# Reading a nanobody interface with a DUF6146 protein

The starting design is a 118-residue nanobody, modelled against a DUF6146 family protein from Flavobacteriaceae. Structures and outcomes here all come from computer prediction, not from measurement.

Target: MKYLLYLVISLSLYSCFSTQNTVRKNSEEKPVVISNDSIEYKIIVLDPGFNSYLLSIARPMEFYSESYYQNRNILYVNEWNARVRNPMSFKSEIFEQVIDYDAFTDYGLEVNYKLYNYFKFVEYKYKVNFNVGLR

Starting nanobody: QVQLVESGGGLVQAGGSLRLSCVVSGSDSSILFGGWYRQAPGKQRELVAAIISSGSTNYVDSVKGRFTISKDNAKKTVYLQMNSLKPEDTADYFCNLLLEDNPDIDVWGQGTQVTVSS

Here is the predicted structure of the unmutated complex.
């Protein structure tokens, strides 16, 4: 319940396109659910291409340890949330909503892996650099 | 080859203080992430305190207000100041660092034992 966070990355571009009844970009791309039901934690990523990113570009989940992903997620979430709180400098259509991530909650390997790769996907898709020293 | 050496552990009475140090050798780069973990006998290793390159710190609830993590990039050292120690703080303490020049590899030390007697 209190961990039920919907990360809705809705593109304002869809609002513009919906007014013209244009050919919609193929929507067969499924949303990626980043969840751990035992702690009631859920993030739904609607950003097109993330599922394909996980299946093709991302390394396998077991390639790194959970602590590898966790430590990098602490860096990324800190920067992401700072950008969400600074819409004068950062595009709110990308950085729409703070991510609820607590370094001391055991989210498990899958949540940490998917969240890590979400940040990598954002850098890939939007040509963004979080400038947290990773790479 | 990067190496971490933890020190500062020992036996202390409840209510006492210890300062743990984690010294990096083999790298001159900045510390992106520093974490102190602990592992009590028969338990899983758990994160206790973390510091990131921005200077932001985070603590597990059981140590908030008693423990302080800090870093000194010039000395390549991450510290854990532990005050008001309790018997439940008894564990092996491990440092884990992420360094800018080796961003794909987490480095772990060998650990330092902290024993808090009642």
């Amino acid at each position: 319940m209190k961990y039920l966070l919907y990360l809705v990355i809705s593109l304002s571009l869809y609002s513009c396109f919906s007014t013209q009844n244009t050919v919609r970009k193929n929507s067969e791309e499924k949303p990626v659910v980043i969840s751990n039901d035992s702690i009631e934690y859920k993030i739904i990523v609607l950003d097109p291409g993330f599922n394909s990113y996980l299946l093709s570009i991302a390394r396998p989940m077991e390639f790194y340890s959970e602590s590898y992903y966790q430590n990098r997620n602490i860096l990324y979430v800190n920067e992401w949330n700072a950008r969400v709180r600074n819409p004068m400098s950062f595009k709110s259509e990308i950085f729409e909503q703070v991510i609820d991530y607590d370094a001391f909650t055991d989210y498990g390997l899958e949540v940490n892996y998917k969240l890590y790769n979400y940040f990598k996907f954002v850098e890939y898709k939007y040509k963004v650099n979080f400038n947290v020293g990773l790479r | 080859q990067v190496q971490l050496v933890e020190s500062g552990g020992g036996l202390v009475q409840a209510g006492g203080s210890l300062r743990l140090s984690c010294v990096v050798s083999g790298s001159d780069s900045s510390i992106l992430f520093g974490g102190w973990y602990r592992q009590a006998p028969g338990k899983q290793r758990e994160l206790v305190a973390a510091i990131i390159s921005s200077g932001s710190t985070n603590y597990v609830d059981s140590v908030k207000g008693r423990f302080t993590i800090s870093k000194d990039n010039a000395k390549k050292t991450v510290y854990l100041q532990m005050n008001s120690l309790k018997p439940e703080d008894t564990a092996d303490y491990f440092c884990n660092l992420l360094l800018e020049d080796n961003p794909d590899i987490d480095v772990w030390g060998q650990g330092t034992q902290v024993t808090v007697s009642s």

Numbering runs sequentially along each chain, with no antibody scheme. The nanobody sits against a target helix: its Phe33, Tyr37 and Asn96 meet target Asn71, its CDR3 loop engages target Arg72, and its Ile52 rests on target Leu75 and Asn78. Its Leu47, Asn58 and Val60 gather around Phe104 in a target loop.

Every substitution is in the nanobody. Each variant is built on and compared with the reference, the best design so far.

## CDR3 and CDR1 along the helix

Is predicted binding tighter or looser after Pro103→Arg and Asp106→Glu? Pro103 has a backbone hydrogen bond to target Arg72 and lies against Arg135, while Asp106 forms a salt bridge with Arg72.

Result: Neither, really, so the start remains the reference. Arg103 keeps the backbone bond. Glu106 hydrogen-bonds to target Ser65, Ser67 and the Tyr68 backbone, perhaps offsetting the lost salt bridge.

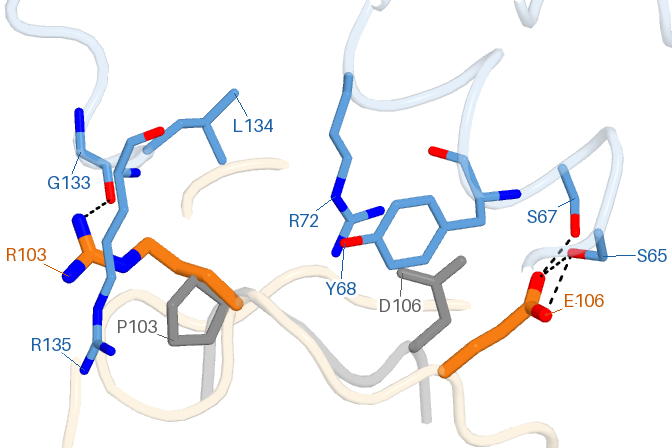
Pro103→Arg and Asp106→Glu near target Ser65, Tyr68 and Arg72, with old side chains gray, new ones orange and target residues blue. These views use one predicted model apiece and draw its polar contacts as dashes; the description keeps to bonds found in a majority of the models.

Should we worry about Phe33→Tyr and Asn96→Thr? Phe33 rests on target Asn71 and Ile74, and Asn96 hydrogen-bonds to Asn71.

Result: Yes, binding is predicted to worsen. No reliable pose emerges, though both changes could disturb the fit around target Asn71.

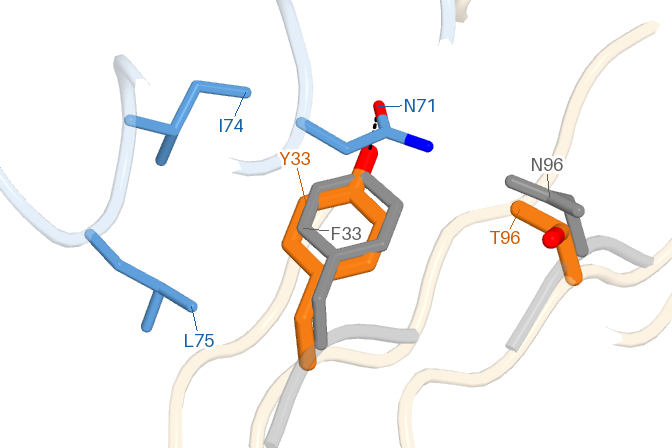
Phe33→Tyr and Asn96→Thr beside target Asn71, Ile74 and Leu75.

True or false: Phe33→Tyr with Asp104→Tyr strengthens predicted binding? Phe33 covers target Asn71 and Ile74, while Asp104 only grazes target Tyr64, Tyr68 and Arg72.

Result: False; modelled binding gets far weaker. The placement is too uncertain to show which tyrosine is responsible.

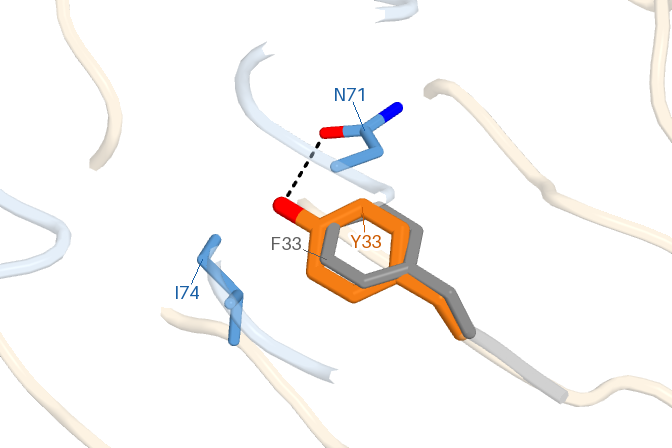
Phe33→Tyr beside target Asn71 and Ile74.

How should we classify Asp104→Phe with Ile105→Asn? Both original residues lie at the fringe of target Arg72.

Result: Strongly affinity-reducing, by prediction. There is no dependable pose to explain it, but residues with little contact may still shape the loop.

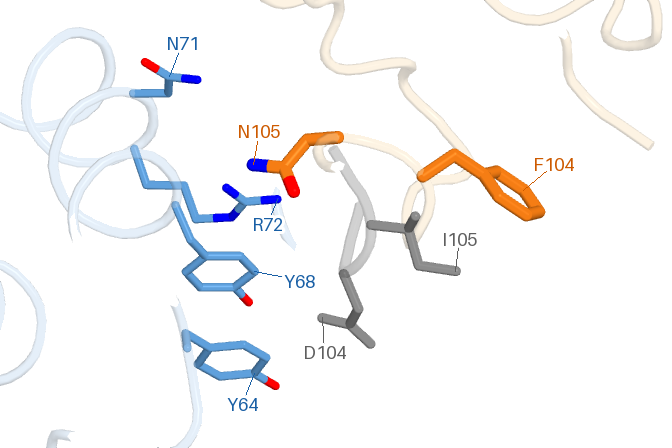
Asp104→Phe and Ile105→Asn, overlaid on the reference pose near target Tyr64, Tyr68 and Arg72.

Is computed binding tighter or looser after Phe33→Val and Asp104→Trp? These replace the ring on target Asn71 and Ile74 and the acid near target Arg72.

Result: Much looser, with no settled pose. Valine may be too short to cover the helix, or tryptophan may suit the loop poorly.

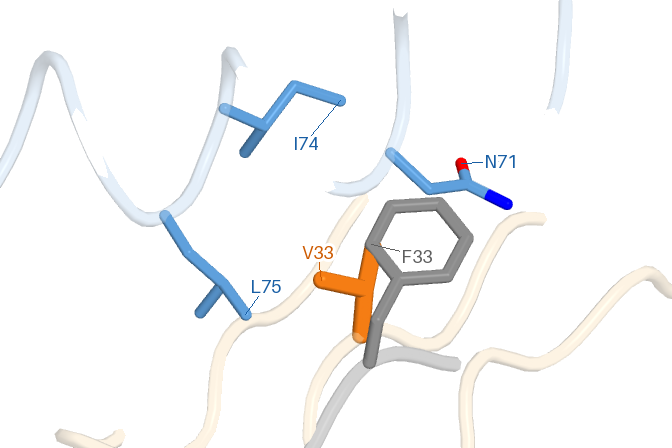
Phe33→Val beside target Asn71, Ile74 and Leu75.

Is there reason to worry about Pro103→Gln and Asp104→Tyr? The proline's backbone bonds to target Arg72, which the aspartate just brushes.

Result: Yes, predicted binding falls sharply, and the pose is unresolved. Every aromatic at nanobody position 104 has fared badly, suggesting a preference for an acid, though each came with another substitution.

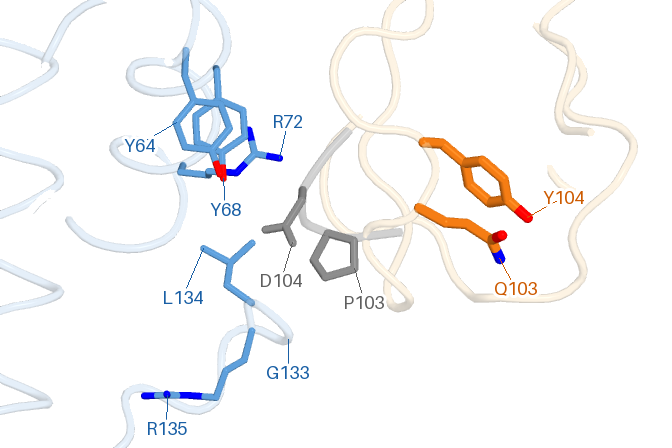
Pro103→Gln and Asp104→Tyr, overlaid on the reference pose near target Tyr68, Arg72 and Arg135.

## CDR3 between Arg72 and the target's tail

True or false: Leu98→Ile with Pro103→Tyr strengthens predicted binding? Leu98 touches target Arg72 and Leu134, and Pro103 spans Arg72 and Arg135.

Result: True, modelled binding improves, and this becomes the reference. Ile98 lies against target Asn71 and Arg72, while Tyr103 keeps the backbone bond and leans on Arg72 and Gly133. Nanobody Leu32 also reaches target Val132, and Asp104 hydrogen-bonds to target Tyr68. Isoleucine's branched shape may fit the helix better, but the credit is shared.

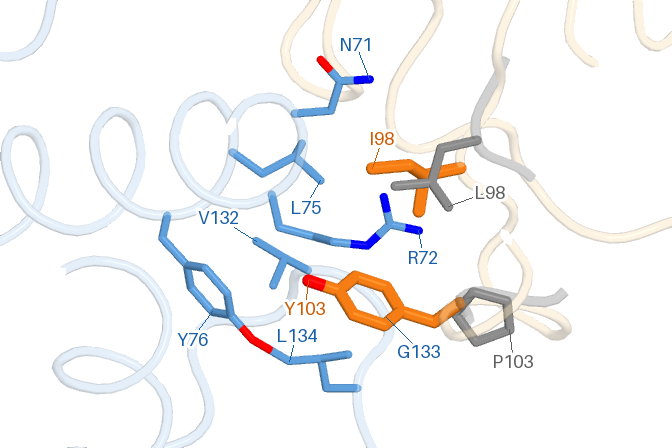
Leu98→Ile and Pro103→Tyr among target Asn71, Arg72, Gly133 and Leu134.

How should we classify Tyr103→Pro with Asp104→Glu? The tyrosine sits on target Arg72 and Gly133, and the aspartate bonds to target Tyr68.

Result: Affinity-enhancing, by prediction, so the reference now carries Ile98, Pro103 and Glu104. Proline keeps the backbone bond and nestles against target Leu134 and Arg135. Glu104 makes only glancing contacts, so any benefit may come from longer-range attraction to the target's arginines.

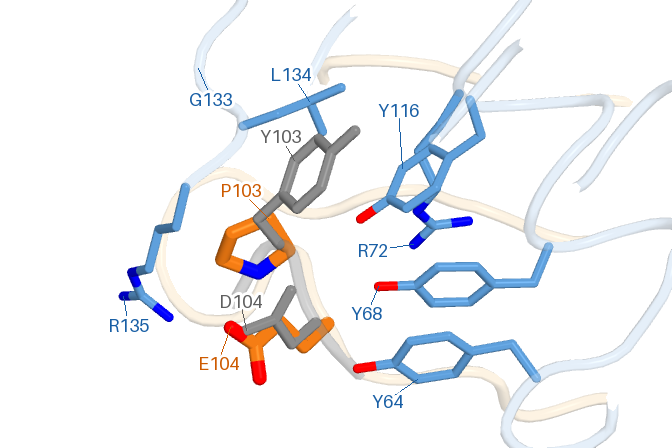
Tyr103→Pro and Asp104→Glu near target Tyr68, Arg72, Leu134 and Arg135.

Is modelled binding tighter or looser after Ile98→His and Asp101→Gln? Ile98 rests on target Asn71 and Arg72, and Asp101 has a backbone hydrogen bond to target Arg135.

Result: Much looser. His98 hydrogen-bonds to target Asn71 and reaches Tyr68, but the backbone bonds from nanobody positions 101 and 103 disappear. The new bond may come at the cost of the loop's seating.

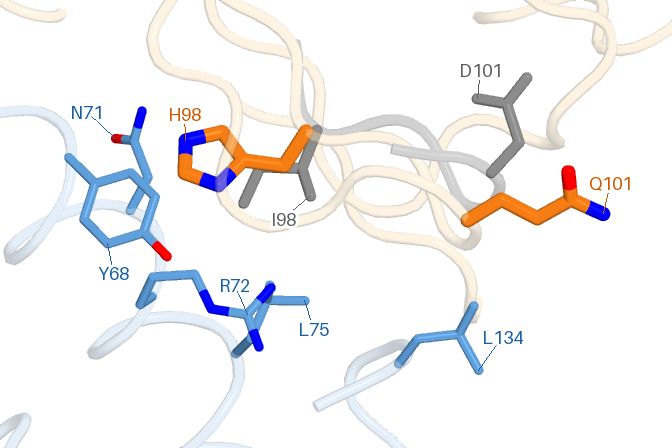
Ile98→His and Asp101→Gln near target Tyr68, Asn71, Arg72 and Leu134.

Should Pro103→Ser and Glu104→Asp concern us? Pro103 holds target Arg72, Leu134 and Arg135, while Glu104 hardly touches the target.

Result: Yes, binding is expected to weaken. Ser103 has no lasting contact, although Asp104 gains a salt bridge to target Arg72 and nanobody Glu100 and Asn102 form new hydrogen bonds. These apparently cannot replace what proline supplied.

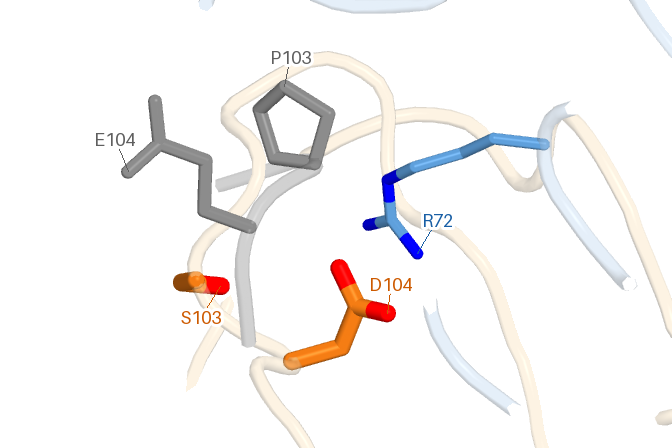
Pro103→Ser and Glu104→Asp beside target Arg72, with the reference binder laid onto the variant's pose.

## CDR1 and the surrounding loops

True or false: Leu32→Phe with Phe33→Glu strengthens predicted binding? Leu32 touches target Gly133, and Phe33 now covers Asn71, Ile74 and Leu75.

Result: False; computed binding gets far weaker, with no trustworthy pose. Putting a charge against this largely hydrophobic patch is a plausible cause.

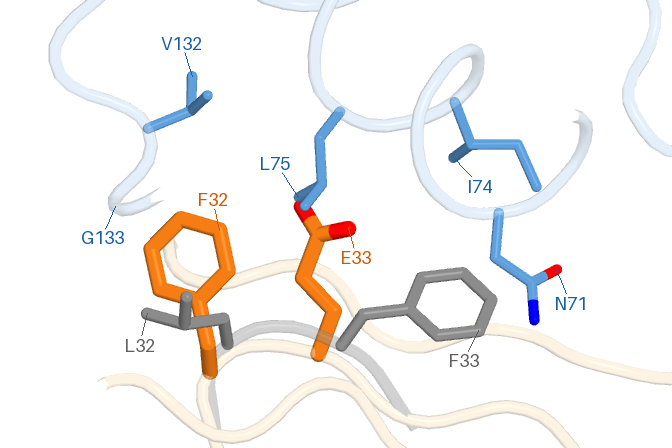
Leu32→Phe and Phe33→Glu, overlaid on the reference pose near target Ile74, Leu75 and Gly133.

How should we classify Phe33→Met with Glu100→Asn? Phe33 lies across the target helix, while Glu100 skims target Arg135.

Result: Affinity-reducing, by prediction. Met33 retains target Asn71, Ile74 and Leu75, Asn100 grazes Leu134, and nanobody Asp106 loses a hydrogen bond it had to target Ser65. A flexible chain may cover the patch less well than a ring, or the lost charge may matter.

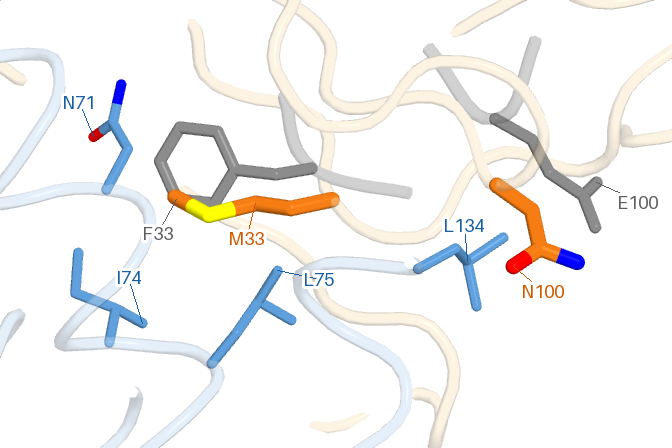
Phe33→Met and Glu100→Asn near target Asn71, Ile74, Leu75 and Leu134.

Is predicted binding tighter or looser after Phe33→His and Ile98→Gln? The original residues both touch target Asn71, with Phe33 extending to Ile74 and Leu75, and Ile98 to Arg72.

Result: Much looser, and the nanobody cannot be placed with confidence. Making both side chains polar probably sacrifices hydrophobic packing along the helix.

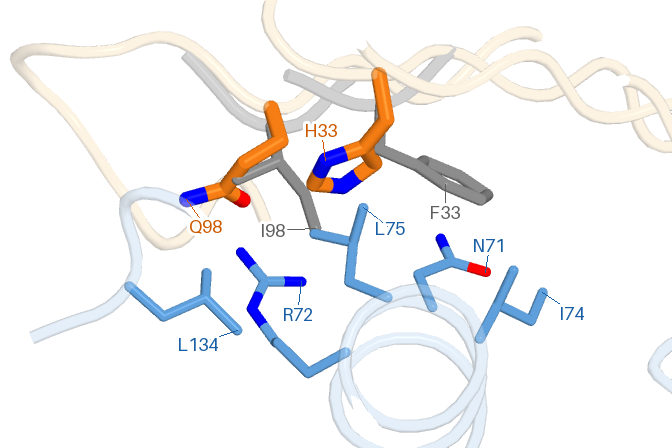
Phe33→His and Ile98→Gln, overlaid on the reference pose near target Asn71, Arg72 and Ile74.

Should we worry about Leu32→Ala and Tyr59→Arg? Leu32 meets target Gly133, and Tyr59 is just within reach of target Phe104.

Result: No, predicted binding is about the same, and the reference stays. Ala32 still meets target Gly133, now joined by nanobody Glu100, and the new arginine remains peripheral. Neither position seems to need its original side chain.

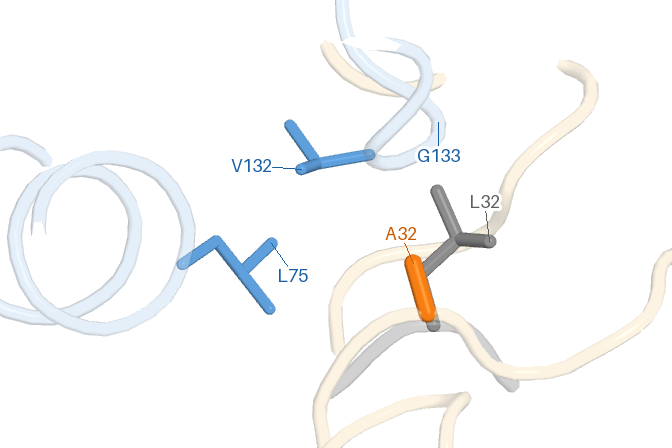
Leu32→Ala near target Leu75, Val132 and Gly133.

True or false: Tyr59→Val with Ile98→Ser strengthens predicted binding? Tyr59 brushes target Phe104, while Ile98 presses on target Asn71 and Arg72.

Result: False; modelled binding weakens. Val59 stays marginal, Ser98 makes no consistent contact, and nanobody Pro103 loses its bond to target Arg72, though Glu104 reaches target Tyr68. Serine may be too small to support the loop.

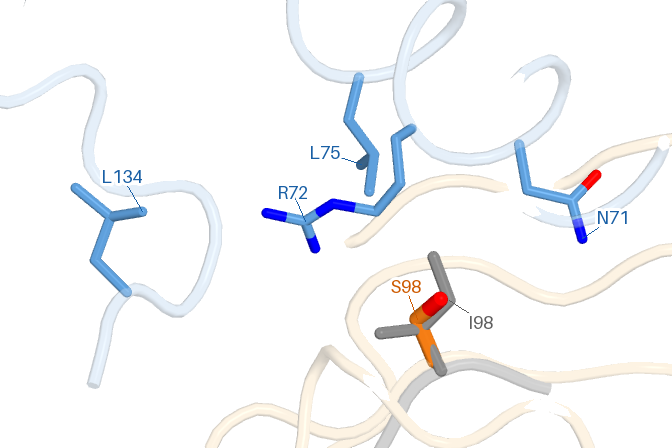
Ile98→Ser near target Asn71, Arg72, Leu75 and Leu134.

How should we classify Leu32→Glu with Asp101→Tyr? Leu32 rests on target Gly133, and the Asp101 backbone bonds to target Arg135.

Result: Strongly affinity-reducing, by prediction. Glu32 makes only faint contacts and Tyr101 none that persist, although nanobody Glu100 settles on target Leu134. A charge near target Leu75 and the lost backbone bond could both contribute.

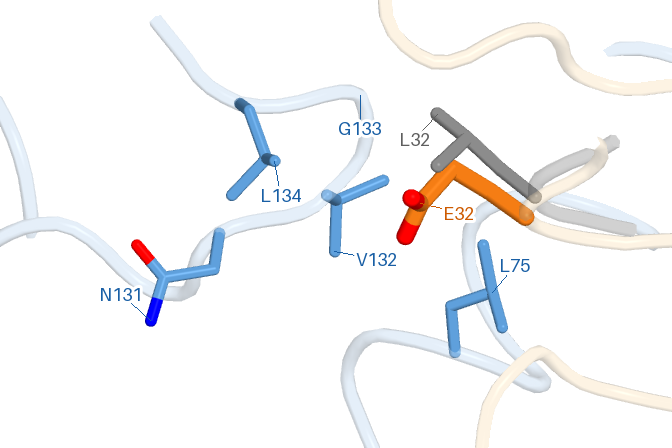
Leu32→Glu near target Leu75, Asn131 and Gly133.

## CDR2, the helix and target Phe104

Is computed binding tighter or looser after Asn58→Thr and Tyr59→Val? Asn58 lies against target Phe104, which Tyr59 only skims.

Result: Tighter, and both substitutions join the reference. The contacts look much the same, so they do not explain the gain. Threonine's methyl group may suit the target's ring, and both β-branched residues may steady their strand.

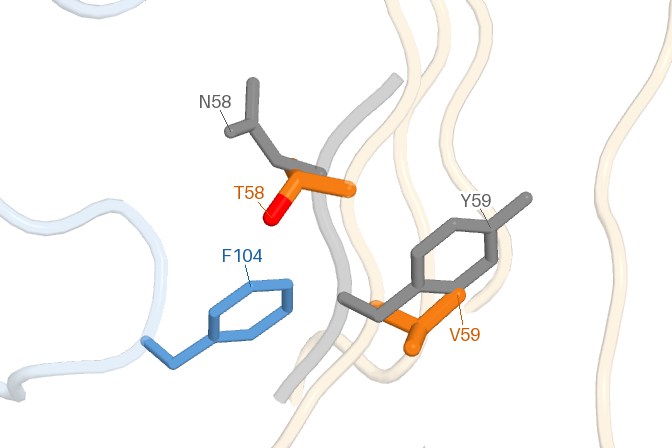
Asn58→Thr and Tyr59→Val beside target Phe104.

Should Ile52→Glu and Thr58→Glu concern us? Ile52 sits on target Leu75 and Asn78, and Thr58 on target Phe104.

Result: Yes, predicted binding worsens greatly. Glu52 hydrogen-bonds to target Asn78 and nanobody Glu104 gains a salt bridge to target Arg59, while Leu32 leaves target Gly133. Both new glutamates remain against hydrophobic residues, where shedding water is probably costly.

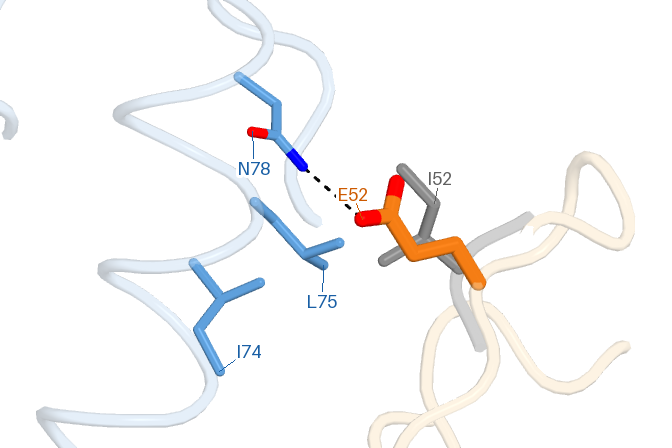
Ile52→Glu beside target Ile74, Leu75 and Asn78.

## What this target wants

The best design carries Asn58→Thr, Tyr59→Val, Leu98→Ile and Asp104→Glu. It is predicted to bind far better than the start, with a confidently modelled interface.

Final nanobody: QVQLVESGGGLVQAGGSLRLSCVVSGSDSSILFGGWYRQAPGKQRELVAAIISSGSTTVVDSVKGRFTISKDNAKKTVYLQMNSLKPEDTADYFCNLILEDNPEIDVWGQGTQVTVSS

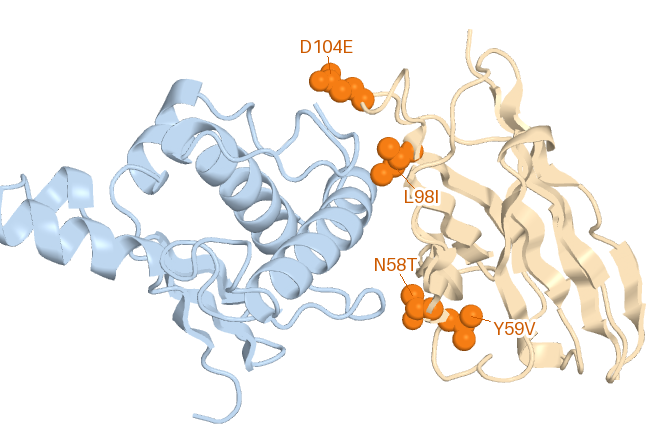
The whole final complex, with the target pale blue, the binder pale orange and side chains that differ from the start as orange spheres.

The predictions favor hydrophobic cover along the target helix: nanobody Phe33 over Asn71, Ile74 and Leu75, Ile52 over Leu75 and Asn78, and Ile98 against Asn71 and Arg72. Nanobody Tyr37 and Asn96 supply hydrogen bonds to target Asn71, while Leu47, Thr58 and Val60 offer mostly nonpolar surface to target Phe104.

In CDR3, they favor a backbone hydrogen bond from position 103 to target Arg72. Proline provides it in the best design, though arginine and tyrosine also keep it. Asp101 and an acid at nanobody position 104 appear worth retaining, and Asp106 meets target Ser65 and Tyr68. Positions 32 and 59 look more forgiving.

Substitutions came in pairs, so individual effects remain inferences. Still, the predictions argue against replacing nanobody Phe33, against polar residues at 98 or aromatics at 104, and against charges on the hydrophobic patches, even when a new hydrogen bond or salt bridge comes with them.